# Mutational analysis of a minibinder against CutA

The starting design was a helical minibinder of 69 residues, modelled with its first two helices against the bacterial divalent-cation tolerance protein CutA.

Starting binder: QRRRRRYLYRIEGVYDIMVAVSSSPSIPRFRSPEARAILRRKLERLLRRAERAGDREAVRLARRYLAEV

Target: MTGINIVLTTCPSTEVAESIARKLVDEKLAACVNIISSVQSIYKWKGEVCAESECLLLIKTSVDRTEELKRMICEIHPYELPEVVVLNSTDGLKEYFEWVNNSVKREV

Predicted starting complex, target first:
């Protein structure tokens, strides 16, 4: 484990994605958020296959901040049951991971 | 002076998302309740938590936002 997680969530629009991303960075819950704006979500709902256009947020944070991050997403997300998936990083550029960790440290 | 921001940023976040949803075309997801209704309920829950915590600034802000929506 590198001490860094990538957290995924999807949003209904770019405006929503930007608002969520800014709040997470402002709260020091995320070091960086990438917004991928043209994601097609395909799923089965009540017997039908549905397709919708969404935005995907790739959120970089530390393991230590991940629980607070998940709570914040759930509290502000426009969906009742938002997609929130945590991926543990296993390797990468050490200096980048150091930057992520430092960016989300709480003030003492 | 240090400020505890336990509820304030969450309340601001919900309101900012409500505004973002209002400025975009509405696309119902999963045929669920309207996003504004969901966000209003989340804001009301945050207000109750802020009241129990005695966070007067968060309470004032949440009440202001609820009156606008």
């Amino acid at each position: 484990m590198t001490g860094i997680n990538i957290v995924l969530t999807t949003c209904p629009s770019t405006e929503v994605a930007e608002s969520i991303a800014r709040k997470l960075v402002d709260e020091k819950l995320a070091a960086c958020v990438n917004i991928i704006s043209s994601v097609q979500s395909i799923y089965k709902w009540k017997g039908e296959v549905c397709a919708e256009s969404e935005c995907l947020l790739l959120i970089k944070t530390s393991v230590d901040r991940t629980e607070e991050l998940k709570r914040m997403i759930c509290e502000i997300h426009p969906y009742e049951l938002p997609e929130v998936v945590v991926l543990n990083s296993t390797d990468g550029l050490k200096e980048y991971f150091e930057w992520v960790n430092n960016s989300v440290k709480r003030e003492v | 002076q240090r400020r505890r921001r336990r509820y304030l940023y969450r309340i601001e976040g919900v309101y900012d998302i409500m505004v973002a949803v209002s400025s975009s075309p509405s696309i119902p997801r999963f045929r669920s309740p309207e996003a504004r209704a969901i966000l209003r309920r989340k804001l009301e829950r945050l207000l109750r938590r802020a009241e129990r915590a005695g966070d007067r600034e968060a309470v004032r802000l949440a009440r202001r936002y609820l009156a606008e929506v």

On the binder's first helix, V14, I17 and A20 covered a largely nonpolar target patch that included V16, I20, I76 and P78. Binder Y9 rested against target E27, while binder R10 and E12 formed salt bridges with target E75 and K23, respectively.

The second helix followed a target loop. Binder L39 lay against target P78, and binder K42 donated hydrogen bonds to the target backbone at C74, H77 and Y79. Three arginines on this helix paired with target glutamates: R29 with E52 and E54, R41 with E80, and R49 with E75.

However plausible, all structures and binding effects described here were computed, not measured. In each round, a script mutated the best design so far, termed the incumbent.

## Round 1: Y to A at position 9

With Y to A at position 9 in place, the target was predicted to be engaged better than by the starting design. The alanine kept the contact with target E27 and added a backbone hydrogen bond to target K23. Further along, binder S24 gained a hydrogen bond to target S13. Removing the bulky ring may have let the first helix settle more favorably. This variant became the incumbent.

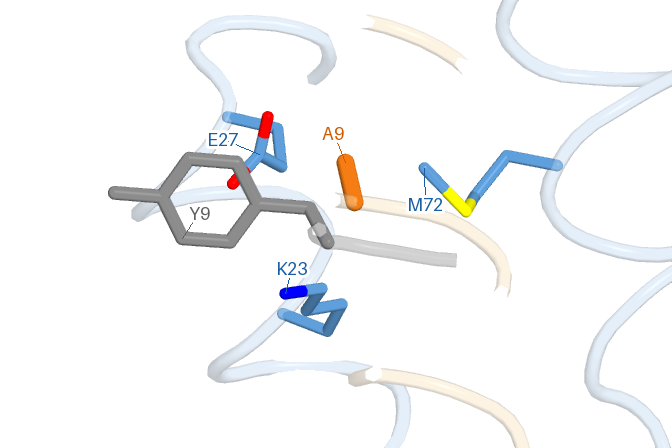
Y to A at binder position 9, with the old side chain in gray, the new one in orange, and target K23, E27 and M72 in blue. Dashes in these pictures mark polar contacts in a single prediction; only those that persist from model to model count as bonds in the text.

## Round 2: R to K at position 31, I to V at 38, L to Q at 39 and R to N at 41

On this prediction, the four mutations would have made binding far weaker, and they were discarded. Binder R31 had lacked a stable partner, but I38, L39 and R41 had together held the target loop from P78 to E80. The variant could not be placed reliably. A poorer fit to that loop seemed likely, although no single mutation could be blamed.

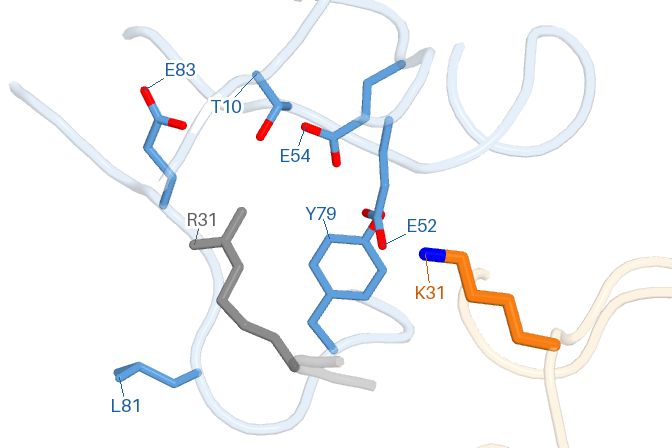
R to K at position 31, overlaid on the earlier pose, with target E52, E54 and Y79 among the residues drawn.

## Round 3: V to R at position 14

Relative to the incumbent, V to R at position 14 gave a far poorer predicted binder and was rejected. The valine had rested on target I76, and no dependable pose emerged with arginine. A long, charged side chain was probably ill suited to this hydrophobic contact.

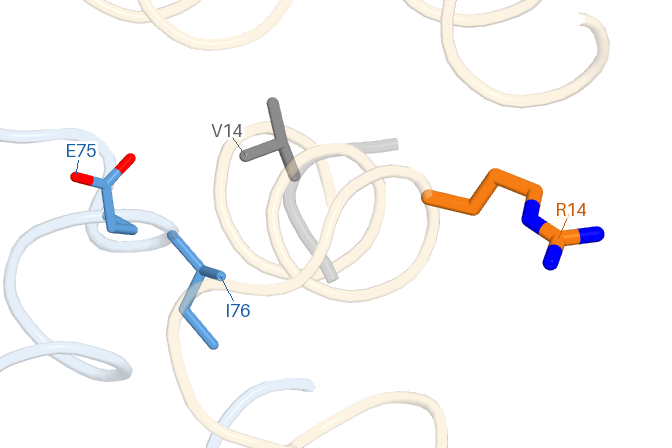
V to R at position 14, overlaid on the earlier pose beside target E75 and I76.

## Round 4: R to I at position 2

When R to I at position 2 was introduced, predicted affinity held roughly level. The arginine, in the binder's N-terminal loop, had only grazed target E107, and the isoleucine found no lasting partner, so little appeared to be at stake. The incumbent was retained.

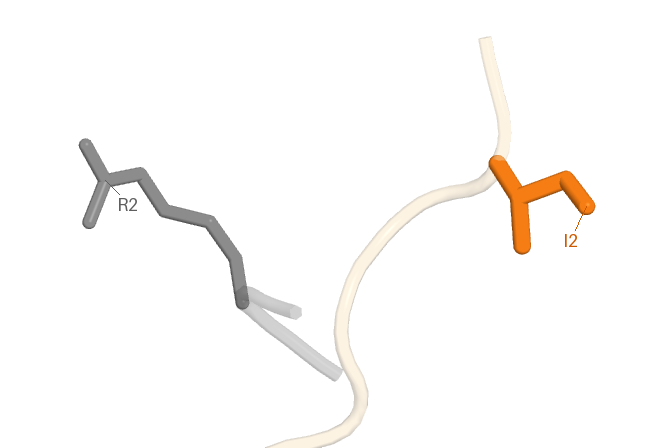
R to I at position 2, with the old binder overlaid on the new pose and no target residue near enough to draw.

## Round 5: R to M at position 6, A to L at 9, E to K at 12 and R to E at 41

This variant was expected to bind more weakly than the incumbent and was set aside. Binder R6 had made no stable contact, whereas A9 had adjoined target K23 and E27. The charge reversals at binder positions 12 and 41 could have turned the salt bridges to target K23 and E80 into repulsions, but the new pose was too uncertain to confirm this.

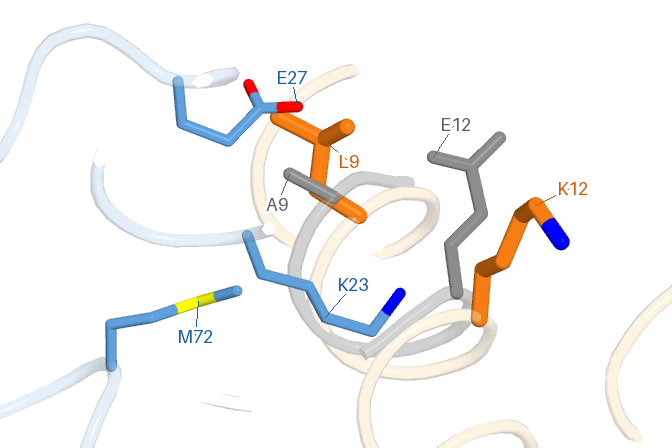
A to L at position 9 and E to K at position 12, with target K23, E27 and M72.

## Round 6: V to F at position 14

With V to F at position 14, the modelled target was engaged less well than by the incumbent, which stayed in place. The valine's contact with target I76 gave way to an unresolved pose. Since phenylalanine is also hydrophobic, the result suggested that size mattered here as well as charge.

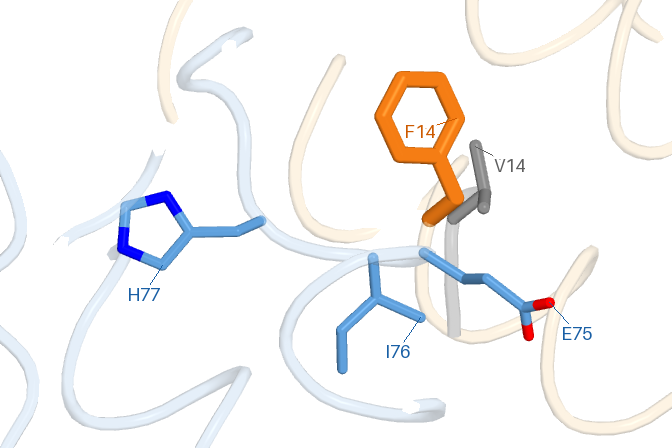
V to F at position 14, beside target E75, I76 and H77.

## Round 7: K to R at position 42

By this prediction, K to R at position 42 left binding essentially unchanged. Arginine preserved the lysine's hydrogen bonds to the target backbone at C74, H77 and Y79 and added another at E75, without evident benefit. Either cationic donor seemed able to serve these backbone carbonyls. The incumbent kept its lysine.

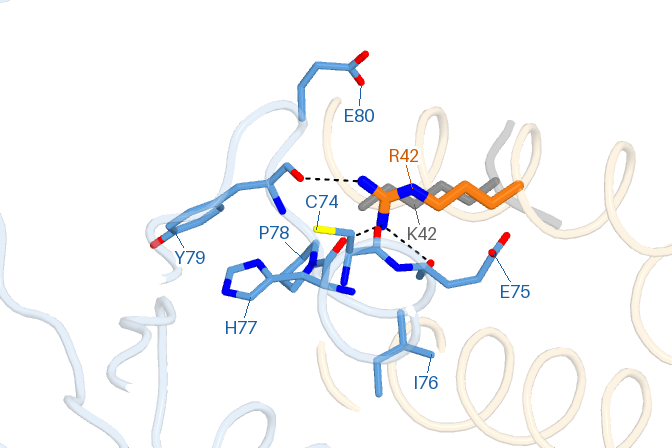
K to R at position 42, with the target segment from C74 to E80.

## Round 8: A to H at position 35

Compared with the incumbent, A to H at position 35 produced a far better predicted binder and was carried forward. Alanine had scarcely reached target P78, whereas histidine lay against target P12, P78 and Y79. Its flat ring plausibly filled a vacant space among the proline and tyrosine rings. Elsewhere, binder R31 gained a salt bridge to target E52, and binder I27 and I38 reached target S13 and P78, although binder R29 lost its packing against target E52.

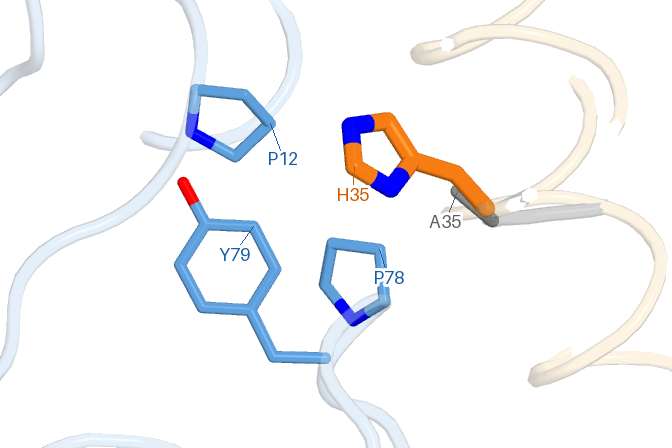
A to H at position 35, with target P12, P78 and Y79.

## Round 9: A to Y at position 9, H to A at 35, I to T at 38 and V to S at 69

When these mutations entered the binder, computed affinity fell sharply, and none was kept. The pose shifted, binder Y9 lacked the backbone hydrogen bond to target K23, and A35 only brushed target P78. Binder T38 retained target E80 but not P78 or Y79, while position 69 stayed clear of the interface. Undoing two earlier gains probably contributed, though the effects were not separated.

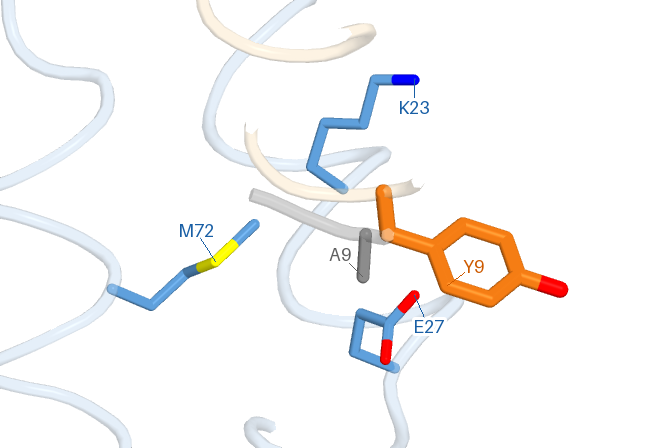
A to Y at position 9, with target K23, E27 and M72.

## Round 10: L to Q at position 39

The variant with L to Q at position 39 was expected to bind far more weakly than the incumbent and was dropped. Leucine had covered target P78, and glutamine yielded no reliable pose. A polar amide presumably made a poor partner for the nonpolar proline ring. This mutation alone might therefore have sufficed for the loss in round 2.

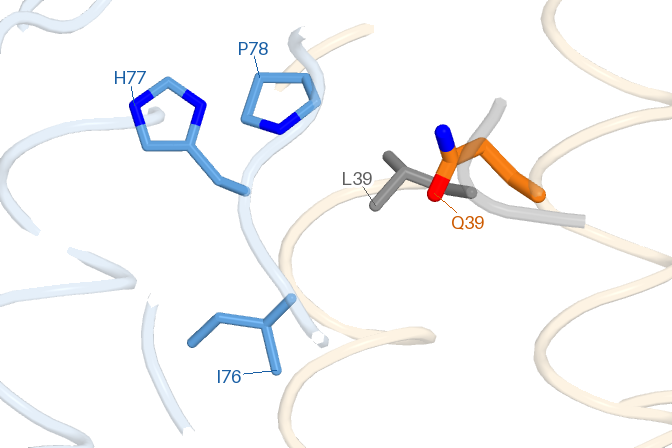
L to Q at position 39, with target I76, H77 and P78.

## Round 11: R to A at position 10, V to A at 14, I to V at 17 and V to A at 59

With these four smaller side chains, predicted engagement of the target improved, and the variant became the incumbent. Binder A10 still touched target M72 and E75, having shed both the salt bridge to E75 and a like-charge approach to target R71. Binder A14 kept target I76, and V17 kept target I76 and P78 while releasing S19 and I20. Position 59 remained outside the interface.

Binder L39 and L46 also gained contacts with target I76 and E75, respectively. Reduced bulk and repulsion may have let both helices seat better, but the credit belonged to the set as a whole.

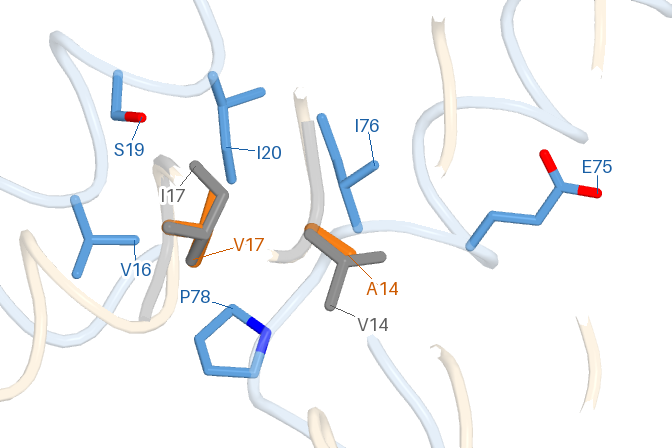
I to V at position 17 and V to A at position 14, with target V16, S19, I20, E75, I76 and P78.

## Round 12: V to F at position 17, L to Y at 39, R to Y at 41 and L to R at 46

According to the prediction, this combination would have weakened binding greatly, so it was rejected. Binder V17 and L39 had shared target I76 and P78, R41 had paired with target E80, and L46 had touched target E75. No trustworthy pose remained, perhaps because aromatic rings crowded a closely fitted surface.

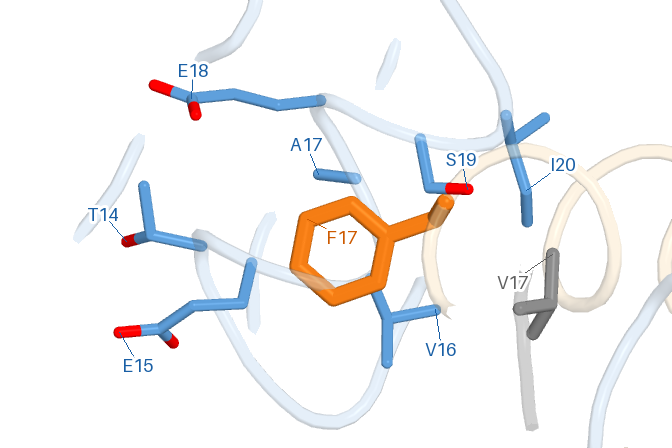
V to F at position 17, overlaid on the earlier pose beside target residues T14 to I20.

## Round 13: H to V at position 35

Against the incumbent, H to V at position 35 made a far poorer binder in the model, and histidine was retained. Valine touched target P78 but no longer Y79. The salt bridge from binder R31 to target E52 also disappeared, as did the contacts of binder I38 and L39 with target P78 and I76, respectively. Like alanine, valine apparently lacked the reach of the ring.

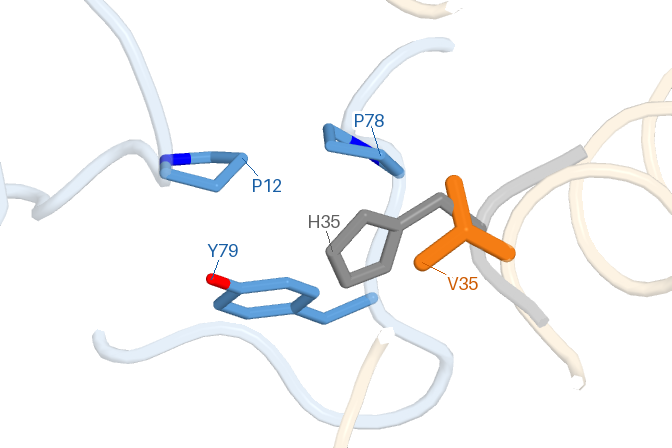
H to V at position 35, with target P12, P78 and Y79.

## Round 14: R to G at position 6, E to Q at 12, A to P at 14 and S to K at 26

Once these mutations were made, predicted affinity dropped steeply, and the incumbent stood. Binder R6 and E12 had formed salt bridges with target E75 and K23, A14 had met target I76, and S26 had skimmed target P12 and S13. The variant's placement was uncertain. Besides the loss of charge pairs, glycine and proline may have destabilized the first helix.

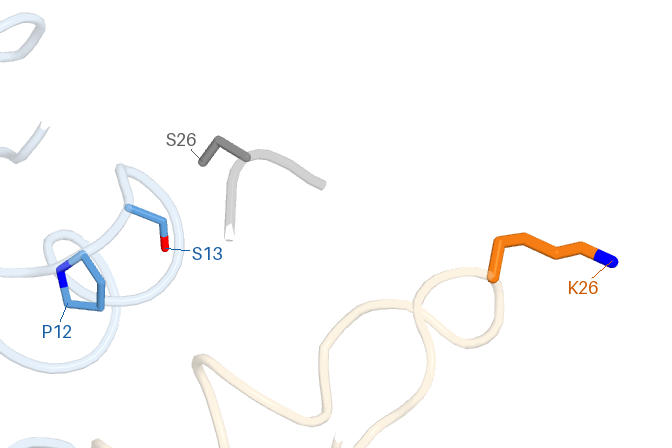
S to K at position 26, overlaid on the earlier pose beside target P12 and S13.

## Round 15: S to N at position 24

One would have expected far weaker binding than the incumbent's from S to N at position 24, which was not adopted. This loop residue exchanged its hydrogen bond to target S13 for one to target E15, and binder R31, I38 and L39 lost the same contacts as in round 13. The longer side chain may have nudged the binder out of register.

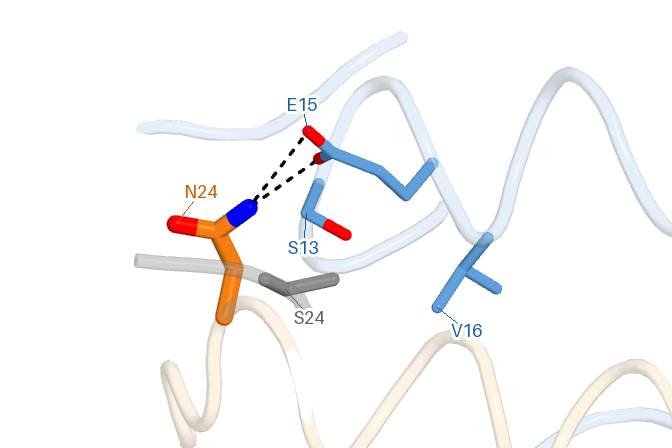
S to N at position 24, with target S13, E15 and V16.

## Round 16: S to F at position 23, I to L at 38, R to Y at 41 and K to Q at 42

With this set in place, computed engagement was far worse than for the incumbent, which was kept. Binder S23 had only lightly met target E15, but I38 had lain along the target loop, R41 had paired with target E80, and K42 had bonded to the target backbone. Removing both positive charges could have loosened this region, though no credible pose was available to show it.

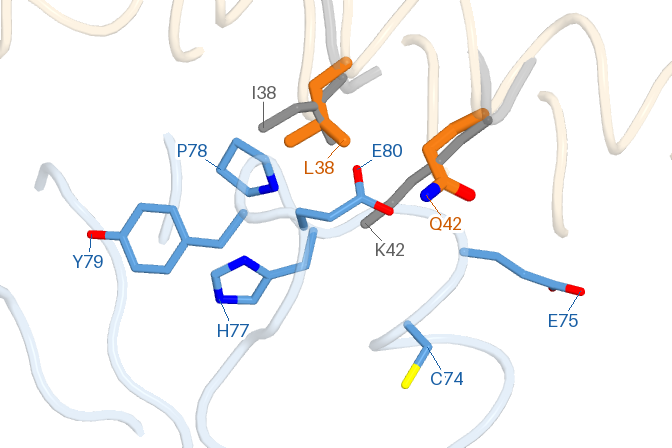
K to Q at position 42 and I to L at position 38, overlaid on the earlier pose with target C74, E75 and H77 to E80.

## Round 17: R to A at position 3, R to F at 6, A to L at 14 and S to H at 24

On this prediction, binding would have been much weaker, and the mutations were discarded. Binder position 3 still had no stable partner, and L14 still met target I76. Binder F6 spread over target E68, R71, M72 and E75 but forfeited the salt bridge to E75. Binder H24 bonded to target E15 instead of S13, and binder R31 lost target E52. This echo of round 15 implicated position 24 without isolating it.

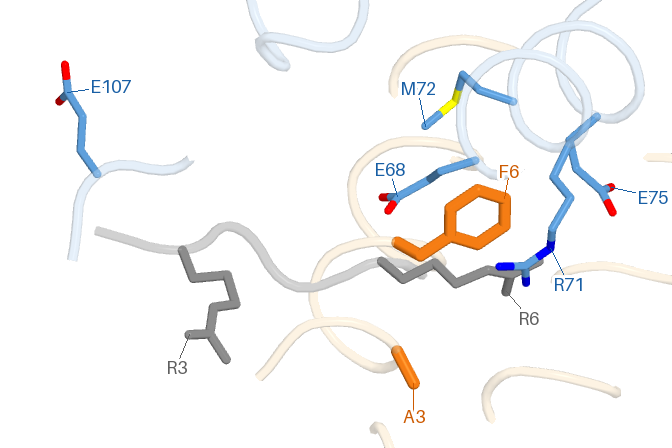
R to F at position 6 and R to A at position 3, with target E68, R71, M72, E75 and E107.

## Round 18: R to H at position 3, G to L at 13, V to A at 17 and L to R at 39

Relative to the incumbent, these mutations yielded a far poorer predicted binder and were not kept. Binder R3 had lacked a stable contact, G13 had sat just within reach of target K23 and I76, and V17 and L39 had covered target I76 and P78. Added bulk, lost packing or a buried charge could each have contributed, but the pose was too doubtful to tell.

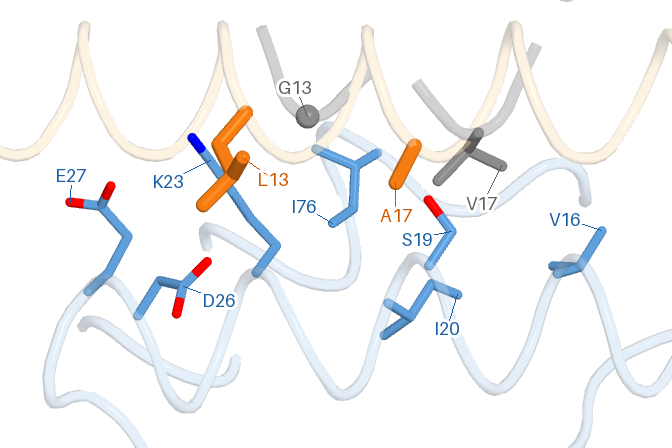
V to A at position 17 and G to L at position 13, overlaid on the earlier pose with target residues including V16, I20, K23 and I76.

## The final design and the target's preferences

The best design overall came from round 11 and was predicted to bind far better than the start, with a confidently modelled interface. It carried alanine at positions 9, 10, 14 and 59, valine at 17 and histidine at 35.

Final binder: QRRRRRYLAAIEGAYDVMVAVSSSPSIPRFRSPEHRAILRRKLERLLRRAERAGDREAARLARRYLAEV

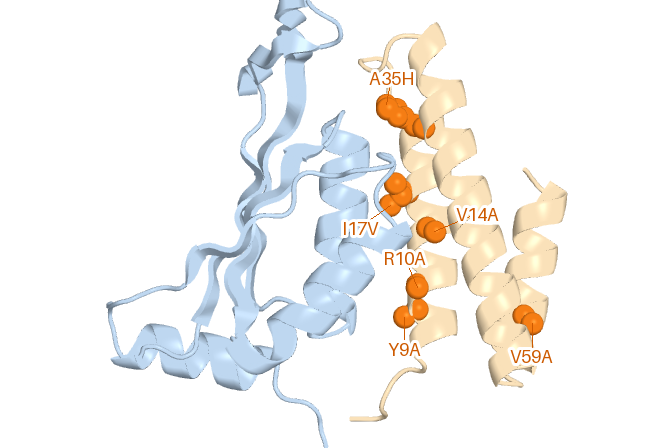
The final complex, with the target in pale blue, the binder in pale orange and side chains that differ from the start as orange spheres.

The predictions favored a compact nonpolar surface over target I76 and P78, supplied by binder A14, V17 and L39, with small residues at binder positions 9 and 10. They also favored histidine at 35 against target P78 and Y79, serine at 24 bonded to target S13, and lysine or arginine at 42 facing the target backbone. Around this center, the preferred design matched target charges, pairing binder E12 with K23, R31 with E52, R41 with E80, and R6 and R49 with E75.

Single mutations argued against a bulky or charged residue at binder position 14, a polar one at 39, a short aliphatic one at 35, and lengthening serine to asparagine at 24. Less directly, the combined mutations suggested avoiding reversed charges at the salt bridges, added bulk at positions 13 and 17, and helix-breaking substitutions in the first helix.